Mutating an antibody Fv against Listeria GroES

The site on co-chaperonin GroES from Listeria monocytogenes serotype 4b poses a mixed chemical problem. Carboxylates line its strands and loops, interspersed with lysines, an exposed tyrosine and small aliphatic patches. A binder has to cover the nonpolar surface while compensating any charged group that it removes from water.

Target sequence: MLKPLGDRVVIEVLEAEEKTASGIVLPDSAKEKPQSGKIVAVGSGRVLDNGTKEPLEVAEGDTVIFAKYSGTEVTYEGTDYLILRESDILAITK

Starting Fv: VH: EVQLVQSGAEVKKPGESLKISCKGSGYSSTNFYIGWVRQMPGKGLEWMGIISMSSGRARYSPSFQGQVTISADKSITTAYLQWSSLKASDTAMYYCARATVAFLFGRAKLWGQGTLVTVSS VL: DIVMTQTPLSSPVTLGQPASISCRSSQSLLDSFGVNLLSWLQQRPGQPPRLLIYEASNRASGVPDRFSGSGAGTDFTLKISRVEAEDVGVYYCMQTLDDPITFGGGTKVEIK

Predicted starting complex, target first:
Amino acid sequence: MLKPLGDRVVIEVLEAEEKTASGIVLPDSAKEKPQSGKIVAVGSGRVLDNGTKEPLEVAEGDTVIFAKYSGTEVTYEGTDYLILRESDILAITK
Amino acid sequence: EVQLVQSGAEVKKPGESLKISCKGSGYSSTNFYIGWVRQMPGKGLEWMGIISMSSGRARYSPSFQGQVTISADKSITTAYLQWSSLKASDTAMYYCARATVAFLFGRAKLWGQGTLVTVSS
Amino acid sequence: DIVMTQTPLSSPVTLGQPASISCRSSQSLLDSFGVNLLSWLQQRPGQPPRLLIYEASNRASGVPDRFSGSGAGTDFTLKISRVEAEDVGVYYCMQTLDDPITFGGGTKVEIK
Repeated sequence: MLKPLGDRVVIEVLEAEEKTASGIVLPDSAKEKPQSGKIVAVGSGRVLDNGTKEPLEVAEGDTVIFAKYSGTEVTYEGTDYLILRESDILAITK
Repeated sequence: EVQLVQSGAEVKKPGESLKISCKGSGYSSTNFYIGWVRQMPGKGLEWMGIISMSSGRARYSPSFQGQVTISADKSITTAYLQWSSLKASDTAMYYCARATVAFLFGRAKLWGQGTLVTVSS
Repeated sequence: DIVMTQTPLSSPVTLGQPASISCRSSQSLLDSFGVNLLSWLQQRPGQPPRLLIYEASNRASGVPDRFSGSGAGTDFTLKISRVEAEDVGVYYCMQTLDDPITFGGGTKVEIK
């Protein structure tokens, strides 16, 4: 299992939905949509100036929207992941 | 160790059908994408399209839309490139390449060895 | 479609000397996130393409540091600081900003 350090998270990128909740197929222009991923591991937190750690706002199992092209690709035990910093995460979707 | 293994070379006549494969080896999930690239003899590279291995949804370059079918069998981690009726102009080397997601195809490091398709009467 | 123009078409180089390959795109490759979506591929004779550089200047893992990428917008350069015999092959730029993904016409690097 990958254990990210500090304010890093490990995600699996989720495929974008082609349909709305009503079942309407989205057009090709919708490929400008934000990217989502599922958090599979989180770091221990960002170290503050006073030496304490601030826990991350995201947790394992969260679905998030993140900044496109951020992060580093890693293949671990035959699975592809992205390692991001928390600041690359734009929102939690639940 | 992960790798992409493509099916062997093919010699065909115009009008015949063909399905070539790109099999992922050493993968523990199907959460990735396979892109297809054509290289005609003595020519450069052409992007044909890309498929999600998890959903089976394919996206095509306009030049190849309706000319080929890209498909996947996720139970065996294999992507396919398929012609219903080959033309002499389909003579080329065909490569597959892996991306974590479609928009990261520019970072693709893992490429198959290529499948040479020769179409001649 | 974004047109990618490479120069030169052929670059014969003396062993140990530098090589420089230019790629120009018909429109800017800078995306809204500030990333130039230009990759460089190497194709040695009889081999599949190999990623050298992604996002204009990032060297892929396992690629020697004699390869470097630079540029932004519409003008990009791949440099080989000291050409070795193993560097013989054809080099392609590739844009991934917009579909369809397009490549330059290739630059053949060979030893003279």

All structures and outcomes here are computed, with none measured in an experiment. Numbering is sequential along each chain. Binder residues are marked heavy or light, and unmarked residues belong to GroES. The starting Fv is the first working design.

1. Heavy T100Y + heavy F103Q + light F33D is predicted to be neutral. In CDR-H3, heavy Tyr100 trades threonine's hydrogen bond to Glu73 for bonds to the Val13 and Asp80 backbones. Heavy Gln103 leaves Gln35, Lys68 and Tyr69 for the Ala30 backbone, while light Asp33 in CDR-L1 forms a salt bridge with Lys68. New polar contacts may just offset the lost phenylalanine packing. The working design stays.

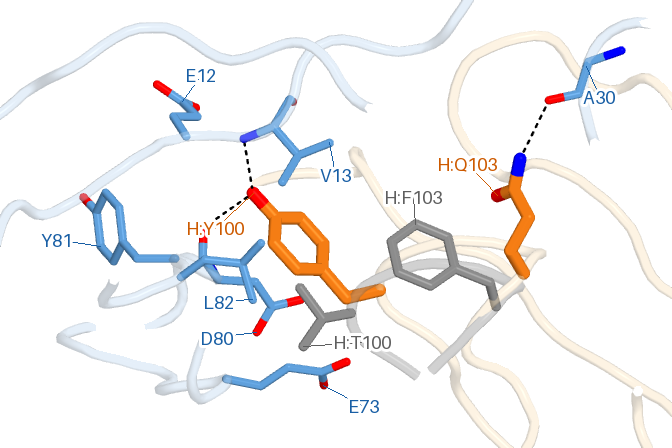
Heavy T100Y and F103Q near Val13, Ala30, Glu73 and Asp80, with old side chains gray, new ones orange and target residues blue. Here and below, any dashes link polar atoms that lie close in one sampled model; the discussion ignores those that don't recur across predictions.

2. Heavy R57H + heavy F103V + light D31V gives no predicted change and is set aside. In CDR-H2, heavy His57 replaces a salt bridge to Glu18 with a hydrogen bond. Heavy Val103 loses Gln35 but still rests against Lys68 and Tyr69, and light Val31 touches Tyr69 as the aspartate did. Most of the packing survives, which may explain the tolerance.

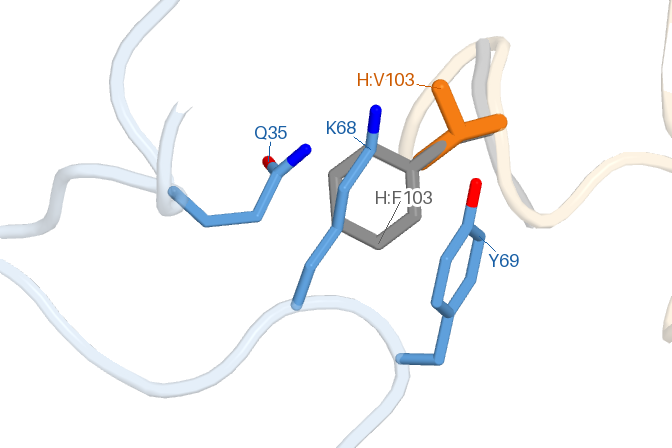
Heavy F103V with Gln35, Lys68 and Tyr69.

3. Heavy R57Y is predicted to be harmless, without benefit, and is not kept. The salt bridge to Glu18 disappears and the ring settles against Ile24. Either that charge pair contributes little or the nonpolar contact makes up for it.

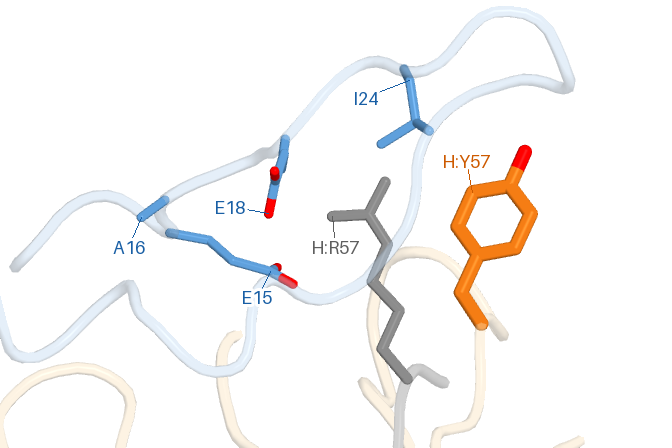
Heavy R57Y with Glu15, Glu18 and Ile24.

4. Light F33Y + light L97F + light D99L is predicted to bind more tightly and becomes the working design. Light Tyr33 retains the ring contacts with Lys68 and Tyr69 and adds packing against Glu32 and a hydrogen bond to its backbone. In CDR-L3, light Phe97 lies against Lys31 and bonds to it through its own backbone, where leucine had no lasting contact. Light Leu99 gives up aspartate's marginal contact with Lys31. A better hold on this target loop is a plausible cause, though no mutation is isolated.

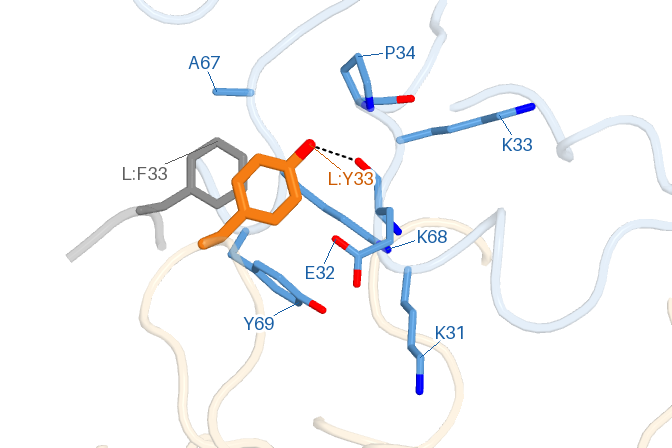
Light F33Y with Glu32, Lys68 and Tyr69.

5. Heavy G26H + heavy R98H brings a slight predicted gain and is carried forward. At the base of CDR-H3, heavy Arg98 has salt bridges to Glu73 and Asp80 and a hydrogen bond to Thr75, whereas histidine only bonds to Asp80. Heavy position 26 in CDR-H1 grazes Gly78 with either residue. The contacts do not explain the gain.

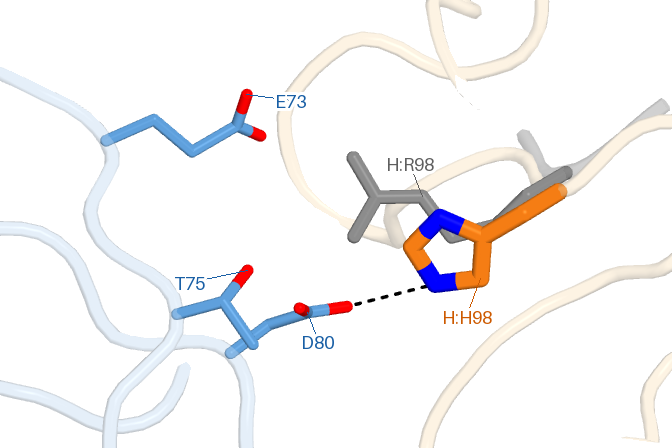
Heavy R98H with Glu73, Thr75 and Asp80.

6. Heavy S54N is predicted to be neutral, leaving the working design unchanged. Serine hydrogen-bonds to Glu15 from CDR-H2, and asparagine hardly reaches it. That bond appears dispensable, although new packing elsewhere on Pro27 and Gly23 could compensate.

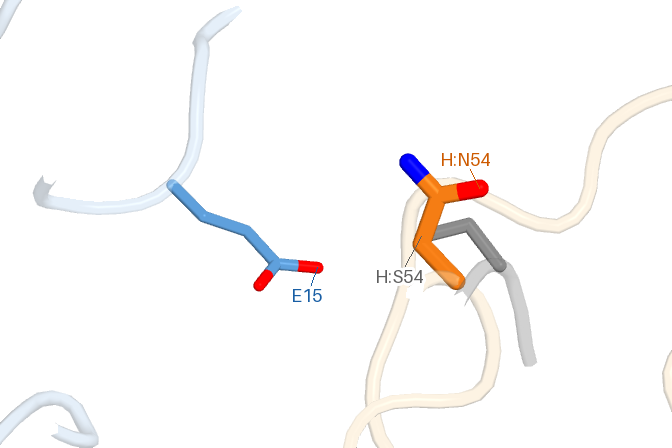
Heavy S54N with Glu15.

7. Heavy F103D is predicted to destabilize the complex and is rejected. In the working design, the phenyl ring covers Tyr69, Glu73 and Leu82. Aspartate finds a salt bridge with Lys33 but abandons that packing and sits near the Glu73 carboxylate. Lost nonpolar contact and repulsion probably outweigh the new charge pair.

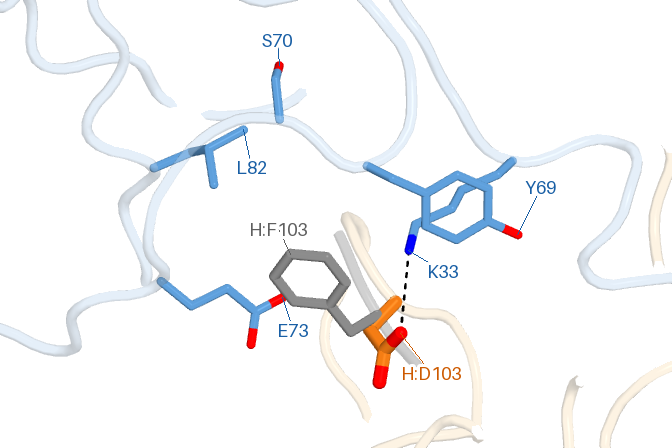
Heavy F103D with Lys33, Tyr69, Glu73 and Leu82.

8. Heavy H26G + heavy H98R + light D98E is a predicted loss and is dropped. The heavy mutations undo mutant 5 and restore the salt bridge to Asp80. Light Glu98 withdraws from both of aspartate's neighbors, its salt-bridge partner Lys31 and the like-charged Asp28. The result fits a preference for heavy His98, but the causes cannot be separated here.

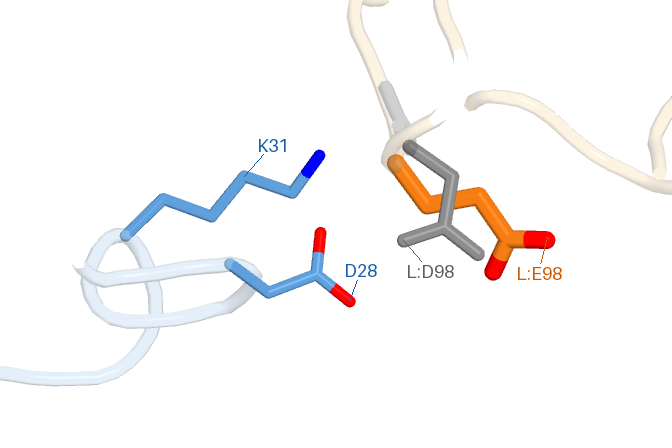
Light D98E with Asp28 and Lys31.

9. Heavy A102N makes no predicted difference and is not adopted. Both side chains touch Val13 from CDR-H3, but the backbone bond to Gln35 is lost. Heavy Thr100 also releases Glu73, while heavy Ser29 gains a bond to Glu12, so the shifts may cancel.

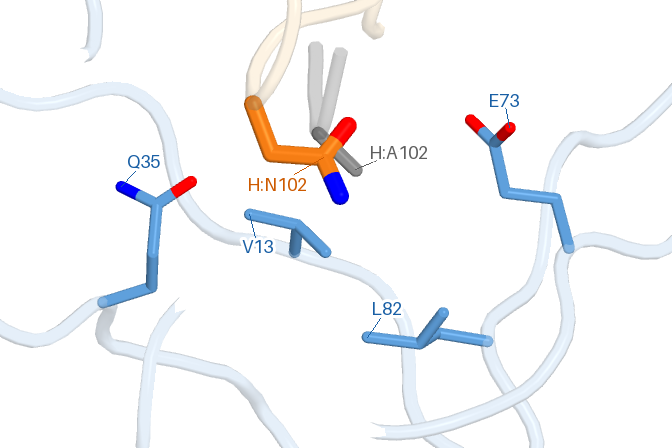
Heavy A102N with Val13 and Gln35.

10. Heavy T100K + light S32H + light V35F is predicted to be strongly deleterious and is discarded. In the working design, heavy Thr100 bonds to Glu73, light Ser32 bonds to Glu32, and light Val35 abuts Tyr69. The mutant cannot be placed reliably on GroES, so its contacts are unknown. Every replacement is larger and crowding is possible, though mutant 1 accommodates tyrosine at heavy position 100.

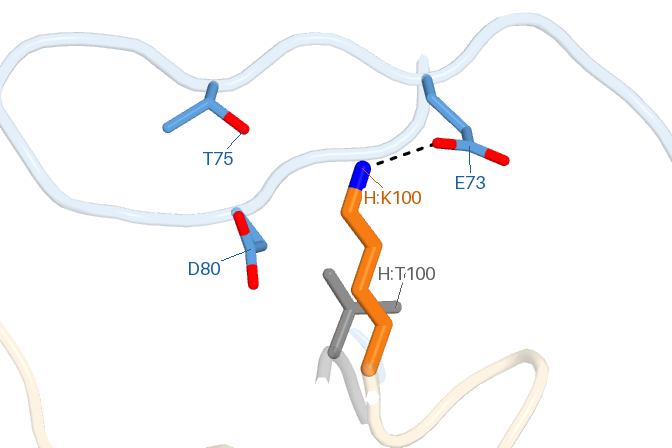
Heavy T100K with Glu73, Thr75 and Asp80.

11. Heavy H26G + heavy S54N + light D98E is predicted to be neutral, and the working design stands. Heavy Gly26 still skims Gly78, heavy Asn54 loses the Glu15 bond, and light Glu98 has no persistent partner. Since heavy S54N alone is neutral, the contrast with mutant 8 suggests that heavy Arg98 is the liability there.

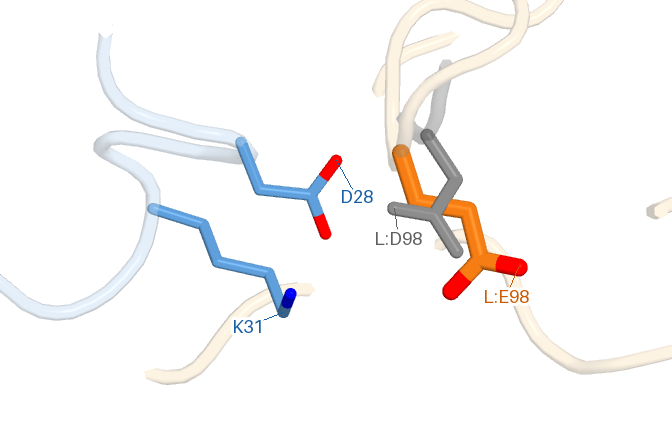
Light D98E shown beside Asp28 and Lys31.

12. Heavy S54A + heavy S55N leaves predicted binding about the same and is not retained. Heavy Ala54 has no hydroxyl to offer Glu15, but heavy Asn55 turns a marginal contact into a hydrogen bond. The carboxylate seems to accept a donor from either position.

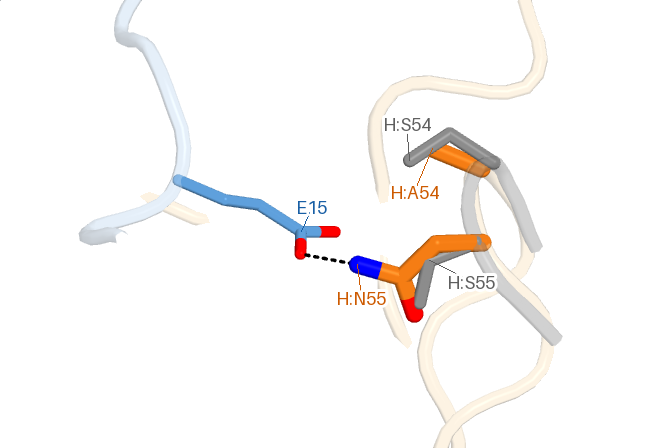
Heavy S54A and S55N with Glu15.

13. Heavy S54N + heavy G106E + light D98E is predicted to be slightly helpful and becomes the working design. Heavy Glu106 brushes Tyr69 from CDR-H3, where glycine made no regular contact, and light Glu55 comes to rest on the same ring. The other mutations again remove the Glu15 bond, the Lys31 salt bridge and the like-charge approach to Asp28. These contacts offer no clear explanation.

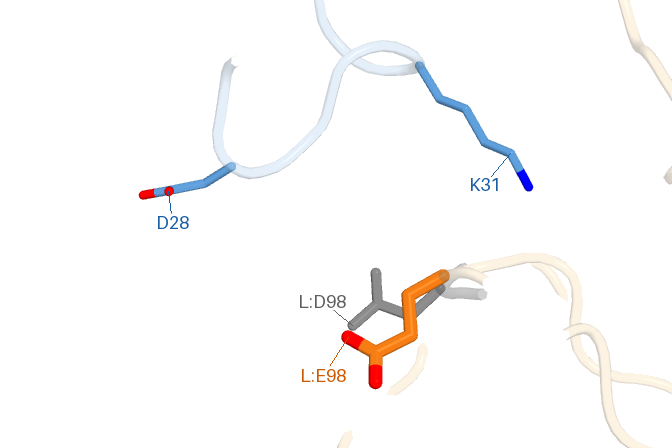
Light D98E and target residues Asp28 and Lys31.

14. Heavy H26G yields a slight predicted gain and is kept. Glycine, like histidine, only skirts the loop around Gly78. Elsewhere, light Leu99 picks up Asp28 and light Glu55 leaves Tyr69, so the effect is probably indirect.

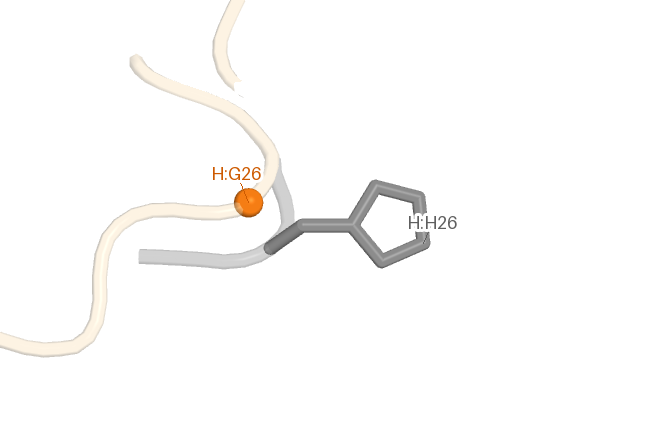
Heavy H26G, with no target residue close enough to draw.

Mutant 14 is the best design overall, predicted to be far better than the start, with moderate confidence in its modelled interface. It carries heavy S54N + R98H + G106E and light F33Y + L97F + D98E + D99L.

Final Fv: VH: EVQLVQSGAEVKKPGESLKISCKGSGYSSTNFYIGWVRQMPGKGLEWMGIISMNSGRARYSPSFQGQVTISADKSITTAYLQWSSLKASDTAMYYCAHATVAFLFERAKLWGQGTLVTVSS VL: DIVMTQTPLSSPVTLGQPASISCRSSQSLLDSYGVNLLSWLQQRPGQPPRLLIYEASNRASGVPDRFSGSGAGTDFTLKISRVEAEDVGVYYCMQTFELPITFGGGTKVEIK

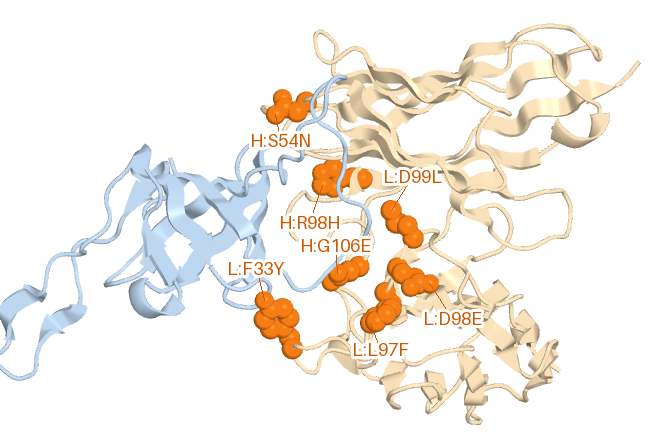
The final complex, with GroES pale blue, the Fv pale orange and side chains that differ from the start as orange spheres.

The predictions favor covering Lys68 and Tyr69 with the rings of heavy Phe103 and light Tyr33, supported by light Val35. They also favor an acid at heavy position 106, which in the final model pairs with Lys68 and bonds to Tyr69. That glutamate is all that separates the final design from the neutral mutant 11.

Along the acidic surface, the models favor neutral hydrogen-bond donors: heavy His98 for Asp80, heavy Thr100 for Glu73, and heavy Tyr33 and heavy Ser52 for Glu15. Heavy Ser28 holds the Glu77–Thr79 loop, while the small nonpolar heavy Val101 and heavy Ala102 cover Val13. Heavy positions 54, 55 and 57 tolerate the substitutions tried.

The predictions argue against aspartate at heavy position 103, against combining heavy Lys100 with light His32 and light Phe35, and more tentatively against heavy Arg98. On this charged surface, an added salt bridge is by itself a poor guide to predicted binding.